# Mutating a nanobody against a heavy-metal-associated domain

The target was a heavy-metal-associated domain-containing protein from Eubacteriales.

Target sequence: MKKKITITGMNCGHCVARVKGIFEENNKVNNVEVMLEGSYVLLDSTLSDEEIVKILGEDYPVVSIEELLA

Starting nanobody (VHH): QVQLVESGGGLVQAGGSLRLSCAASGRTRSLSIMAWFRQAPGKEREFVAAVTWKGRTYYADSVKGRFTISRDNAKNTVFLQMNSLKPEDTAVYYCAADDYVRSRFSEDDFDYWGQGTQVTVSS

Predicted starting complex, target first:
Amino acid sequence: MKKKITITGMNCGHCVARVKGIFEENNKVNNVEVMLEGSYVLLDSTLSDEEIVKILGEDYPVVSIEELLA
Amino acid sequence: QVQLVESGGGLVQAGGSLRLSCAASGRTRSLSIMAWFRQAPGKEREFVAAVTWKGRTYYADSVKGRFTISRDNAKNTVFLQMNSLKPEDTAVYYCAADDYVRSRFSEDDFDYWGQGTQVTVSS
Repeated sequence: MKKKITITGMNCGHCVARVKGIFEENNKVNNVEVMLEGSYVLLDSTLSDEEIVKILGEDYPVVSIEELLA
Repeated sequence: QVQLVESGGGLVQAGGSLRLSCAASGRTRSLSIMAWFRQAPGKEREFVAAVTWKGRTYYADSVKGRFTISRDNAKNTVFLQMNSLKPEDTAVYYCAADDYVRSRFSEDDFDYWGQGTQVTVSS
């Protein structure tokens, strides 16, 4: 399932690497791309929306999650 | 559904070393991260170190260079090698684990906890 996750709290390139690393360390994630411009994550995973919010926690509040057509 | 049992605590003189172990049992294949926390009397439980199932490690600044966390996935066991121990390292050390690697390593980010093992560092 491919999703676009818009977040806040990601203000620099180091945050991009941190967010990418968090998702990459989770077994349900197949691919992750993190975009500083526009502040979003492109995620190919079997994670539910609730799991995504839990993983990102208070550091990266989720604004929206959109399913992307394959 | 996951049980964590710590061992290896004890009394040691400042400058000494201890190795803690934590064995996980039950539904352990989902544990993406295992960690150590500690709590000194009168203080909040604080993060010490974590290791993911894939082998990435994280350390609190206060222990970097002195403590090493490692994990044996086949035995579902996490270890904490503590070197150059100081009196301020005296605490109950807790093993923790979670299904997910999350953005922070606070007490609330881990669902599974051991009962703790006492480490006392004398001056």

All structures here were predicted, and all binding changes were computed from them rather than measured. Residues are numbered sequentially along each chain, not by an antibody scheme.

The starting design met the target with CDR2 and CDR3. In CDR2, Thr52, Lys54 and Arg56 gathered around the target's helical Glu25. In CDR3, Tyr100 and Arg102 lay against the target helix carrying Lys54 and Ile55, while Val101 reached target Glu25 and Asn26. Ser103 hydrogen-bonded to target Arg18, Ile55 and Leu56, and Arg104 formed a salt bridge with target Asp59.

## 1. Ser103→Ile

Ser103 in CDR3 touched target Leu56 and Tyr60, with its hydroxyl bonded to the Leu56 backbone. Isoleucine was predicted to be helpful, and this variant became the reference.

The hydroxyl bond disappeared, but the main-chain bonds to target Arg18 and Ile55 survived, and packing spread to Arg18, Val19, Ile22 and Asp59. Filling this partly hydrophobic patch probably outweighed both the lost bond and a closer approach of binder Arg104 to the similarly charged target Arg18.

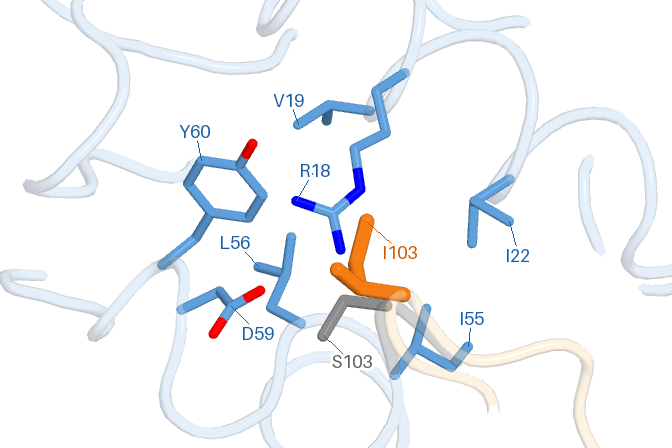
Ser103→Ile, with the old side chain gray, the new one orange, and target residues including Arg18, Val19, Ile22 and Tyr60 blue. Each close-up shows one of several predicted models, with close polar atoms joined by dashes; a bond that most other predictions lack is treated as absent in the text.

## 2. Lys54→Leu

The binder's Lys54, in CDR2, rested against target Glu25 and hydrogen-bonded to the backbone of Glu24. The mutation was predicted to be very harmful.

Leucine still touched Glu25 but could not make the hydrogen bond. Binder Trp53 and Arg56 gained polar contacts with Glu25, which apparently did not make up for removing an amine beside this acidic stretch.

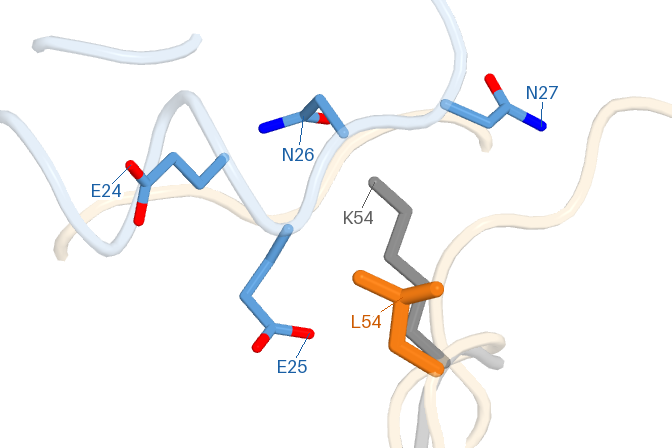
Lys54→Leu beside target Glu24, Glu25, Asn26 and Asn27.

## 3. Arg102→Pro

Arg102 in CDR3 lay across target Lys54 and Ile55, close to the lysine's positive charge. Proline here was predicted to be strongly harmful.

The variant could not be placed reliably on the target. Proline restricts the backbone and has little reach, so it may have disturbed both loop shape and packing.

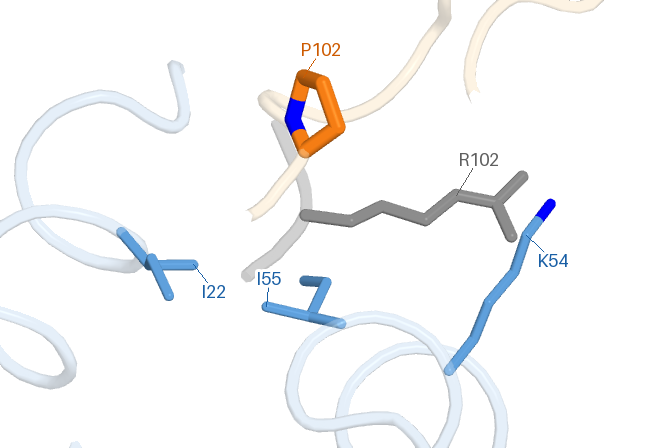
Arg102→Pro with target Ile22, Lys54 and Ile55.

## 4. Val101→Gln

Val101 in CDR3 sat against target Glu25 and Asn26, its backbone bonded to the latter. The prediction for glutamine was very harmful.

No dependable binding geometry emerged. A longer, polar side chain may fit poorly where compact valine had sat.

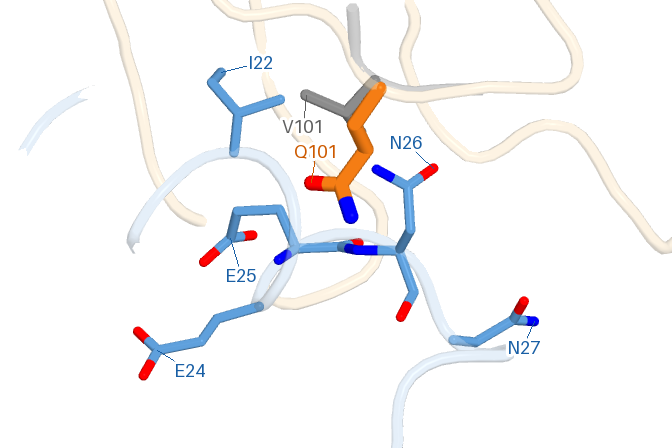
Val101→Gln laid onto the earlier design's pose, near target Ile22, Glu25 and Asn26.

## 5. Thr52→Lys

Thr52 in CDR2 touched target Glu25 and hydrogen-bonded to it. Introducing lysine was predicted to be highly harmful.

The arrangement of the complex became uncertain. Although lysine complements glutamate in charge, it was perhaps too long to replace a close hydroxyl contact.

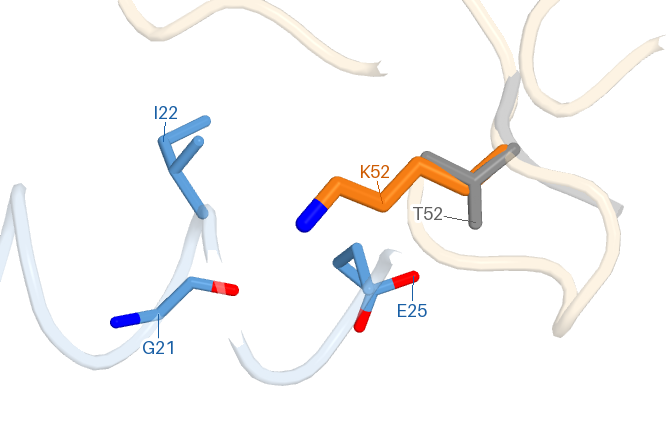
Thr52→Lys superimposed on the earlier design's pose, with target Gly21, Ile22 and Glu25.

## 6. Arg102→Gly

This mutation removed the CDR3 side chain that covered target Lys54 and Ile55. It was predicted to be very harmful.

The nanobody had no well-defined placement. Any relief of charge repulsion was probably outweighed by lost packing and a more flexible loop.

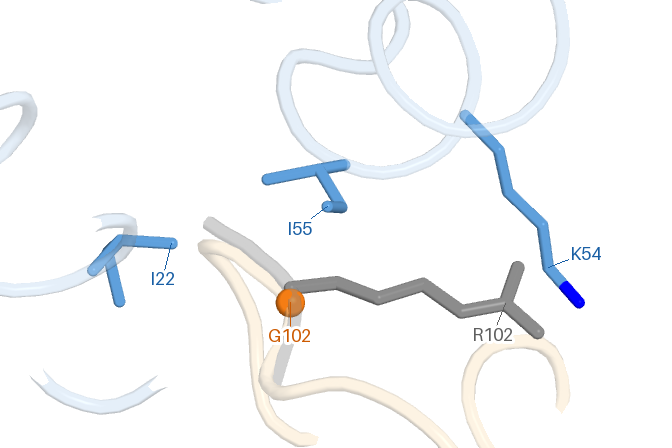
Arg102→Gly near target Ile22, Lys54 and Ile55.

## 7. Arg102→His

Histidine replaced the same arginine opposite target Lys54 and Ile55. The predicted effect was strongly harmful.

Again, no trustworthy contacts could be assigned. A short, rigid ring may be unable to follow the helix surface as arginine's flexible chain can.

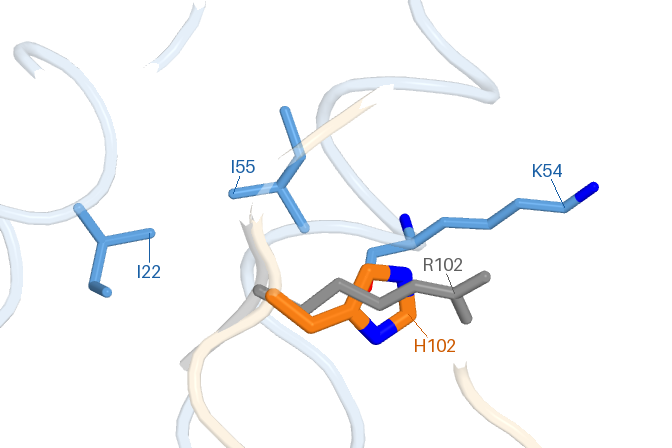
Arg102→His alongside target Ile22, Lys54 and Ile55.

## 8. Arg56→Tyr

Arg56 in CDR2 leaned on target Glu25. Exchanging it for tyrosine was predicted to be very harmful.

Tyrosine kept that contact, but binder Lys54 lost its packing against Glu25, and binder Tyr100 and Arg102 lost theirs against target Lys54. The ring may have shifted both loops, besides removing a positive charge near the glutamate.

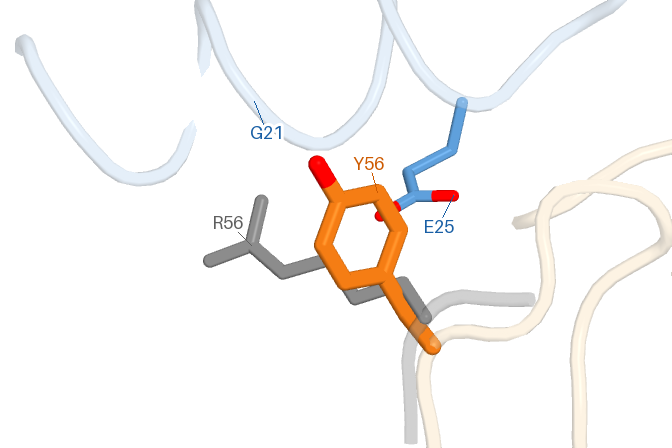
Arg56→Tyr with target Gly21 and Glu25.

## 9. Tyr100→Leu

Tyr100 in CDR3 contacted target Glu51, Lys54 and Ile55 and hydrogen-bonded to Glu51. Leucine was predicted to be very helpful, and it joined Ile103 in the reference.

It touched the same residues without the hydrogen bond, and binder Arg104 no longer sat close to target Arg18. A smaller aliphatic group probably fitted better against Ile55 and the hydrocarbon portions of its charged neighbours.

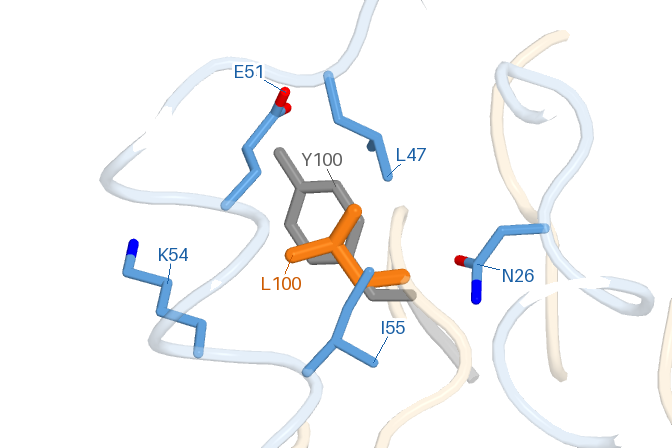
Tyr100→Leu among target Leu47, Glu51, Lys54 and Ile55.

## 10. Trp53→Asn

Trp53 in CDR2 only grazed target Asn27. Asparagine was predicted to be harmless but no improvement, so the reference kept tryptophan.

The new amide hydrogen-bonded to Asn27. At an interface edge, such a bond may do little more than replace one with water.

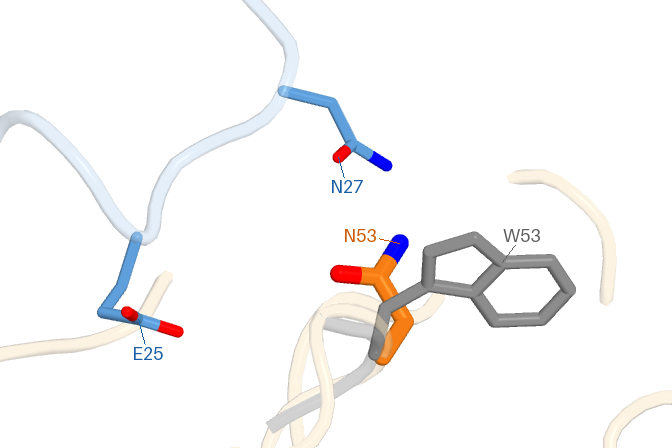
Trp53→Asn beside target Glu25 and Asn27.

## 11. Ser32→Asp

Ser32 in CDR1 made only marginal contact with target Asn27. The change to aspartate was predicted to be helpful and was carried forward with Leu100 and Ile103.

Asp32 settled against Asn27 and hydrogen-bonded to both its side chain and its backbone. Binder Trp53 also closed onto Asn27, although binder Arg104 again approached target Arg18. The carboxylate probably helped by anchoring this target loop.

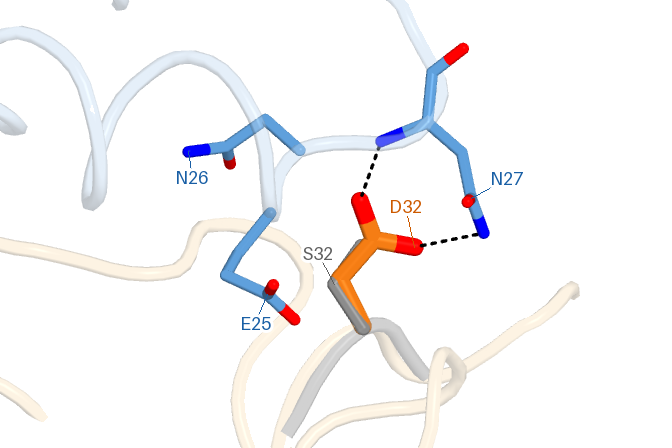
Ser32→Asp near target Glu25, Asn26 and Asn27.

## 12. Arg102→Thr

In the updated reference, Arg102 still rested on target Lys54 and Ile55. Threonine was predicted to be harmful.

It retained both contacts, and target Lys54 gained a salt bridge with binder Asp98 and a bond to the backbone of binder Asp109. Binder Arg104 also left the vicinity of target Arg18. These seemingly favorable changes did not explain the loss, though arginine's longer reach may have mattered.

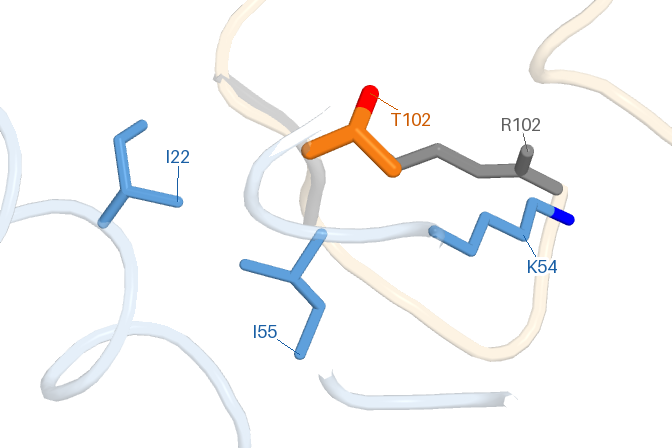
Arg102→Thr with target Ile22, Lys54 and Ile55.

## 13. Leu100→Glu

Leu100 in CDR3 nestled against target Glu51, Lys54 and Ile55. Placing glutamate there was predicted to be highly harmful.

The model gave no reliable arrangement of the complex. A carboxylate might have paired with the target lysine, but repulsion from Glu51 and burial beside Ile55 probably cost more.

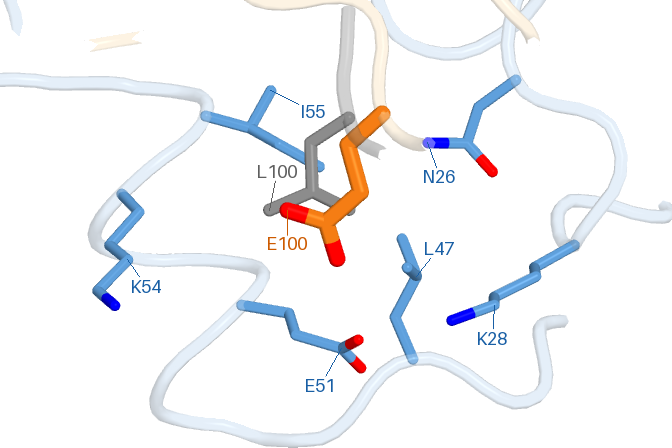
Leu100→Glu among target Lys28, Glu51, Lys54 and Ile55.

## 14. Phe105→Val

Phe105 in CDR3 lightly brushed target Ile22. Shrinking it to valine was predicted to be harmful.

Valine made no persistent target contact. Binder Ile103 lost its packing against target Val19, and binder Arg102 came near the like charge of target Lys54. This suggested that the phenyl ring supported the shape of CDR3.

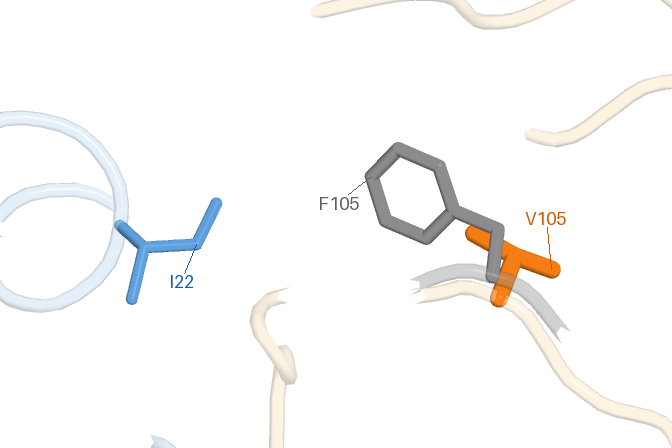
Phe105→Val beside target Ile22.

## 15. Leu100→Asn

Asparagine, polar but similar in size, replaced the leucine facing target Glu51, Lys54 and Ile55. The result was predicted to be very harmful.

Asn100 hydrogen-bonded to target Asn26, Lys28 and Glu51 but kept its packing only with Ile55. Binder Asp32 and Asp99 also engaged Lys28, while binder Val101 traded its Glu25 packing and Asn26 bond for contact with target Ile22. The new polar network was apparently a poor substitute for leucine's nonpolar fit.

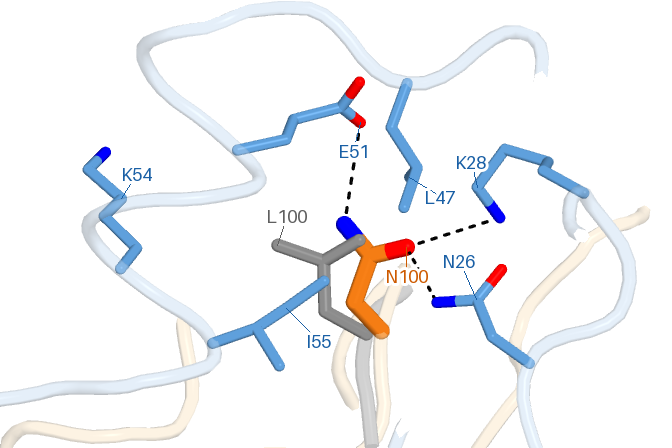
Leu100→Asn with target Asn26, Lys28, Glu51 and Ile55.

## 16. Ile103→Tyr

Ile103 in CDR3 occupied the patch formed by target Arg18, Val19, Ile22, Asp59 and Tyr60. Tyrosine was predicted to be strongly harmful.

It preserved the main-chain bonds and added a hydrogen bond to target Tyr60, but lost contact with Ile22. The long, flat ring probably matched this site less well than a branched aliphatic group.

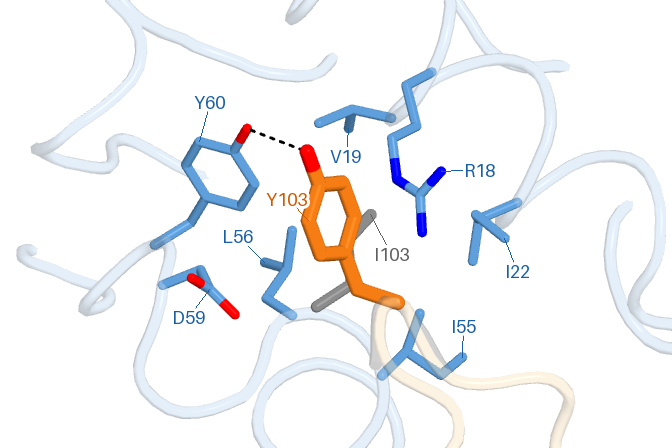
Ile103→Tyr among target Arg18, Val19, Ile22, Asp59 and Tyr60.

## 17. Tyr58→Phe

Tyr58 in CDR2 skimmed target Ile22 and Glu25. Removing its hydroxyl was predicted to be harmless, with no clear gain, and the reference stayed unchanged.

Phenylalanine remained in faint contact with Ile22, which binder Val101 now also touched. The hydroxyl seemed to contribute little.

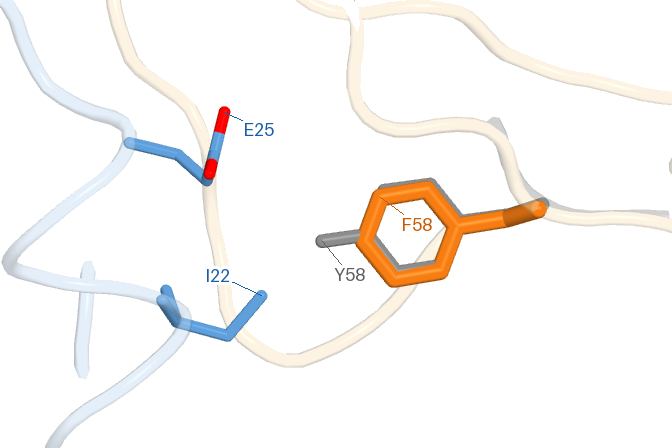
Tyr58→Phe near target Ile22 and Glu25.

## 18. Asp99→Leu

Asp99 in CDR3 lay just within reach of target Asn26. Leucine was predicted to be essentially neutral and was not retained.

Its contact with Asn26 was equally slight, suggesting that neither side chain did much at the interface.

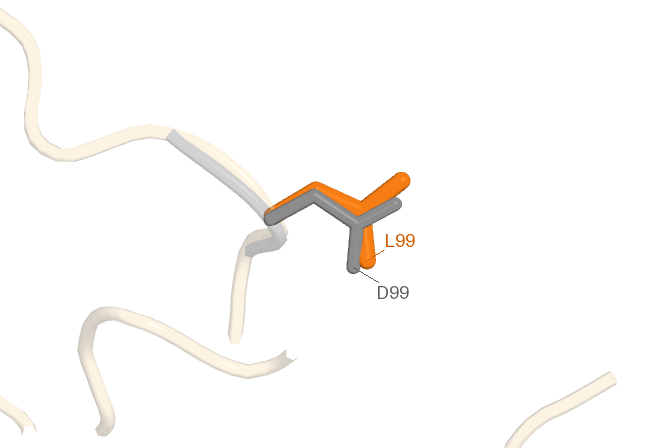
Asp99→Leu, with no target residue close enough to be drawn.

## The final design and what the target favors

The best design was variant 11, which combined Ser32→Asp, Tyr100→Leu and Ser103→Ile. It had a confidently modelled interface and was predicted to bind far better than the starting nanobody.

Final sequence: QVQLVESGGGLVQAGGSLRLSCAASGRTRSLDIMAWFRQAPGKEREFVAAVTWKGRTYYADSVKGRFTISRDNAKNTVFLQMNSLKPEDTAVYYCAADDLVRIRFSEDDFDYWGQGTQVTVSS

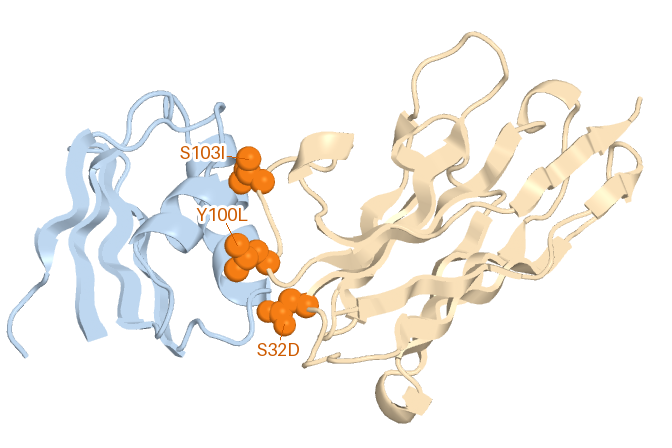
The final complex, with the target pale blue, the binder pale orange and the side chains that differ from the start as orange spheres.

The predictions favored aliphatic side chains in the middle of CDR3: Leu100 against target Glu51, Lys54 and Ile55, Val101 against target Glu25 and Asn26, and Ile103 in the patch around target Val19 and Ile22. Binder Arg102 outperformed every replacement tried, despite facing a lysine, and Phe105 appeared to support the loop. Binder Arg104 kept its salt bridge to target Asp59, though no mutation tested its importance.

Along the target stretch from Glu24 to Asn27, the predictions favored polar partners on the binder: a short hydroxyl-bearing residue at 52, basic residues at 54 and 56, and aspartate at 32. Binder positions 53, 58 and 99 each tolerated the one substitution tried, without benefit.

The predictions argued against polar replacements at binder positions 100 and 101, tyrosine at 56, 100 or 103, lysine at 52, leucine at 54, and shorter residues at 102 or 105. They also gave no support to trading nonpolar fit for hydrogen bonds: at both 100 and 103, the favored side chain could form none.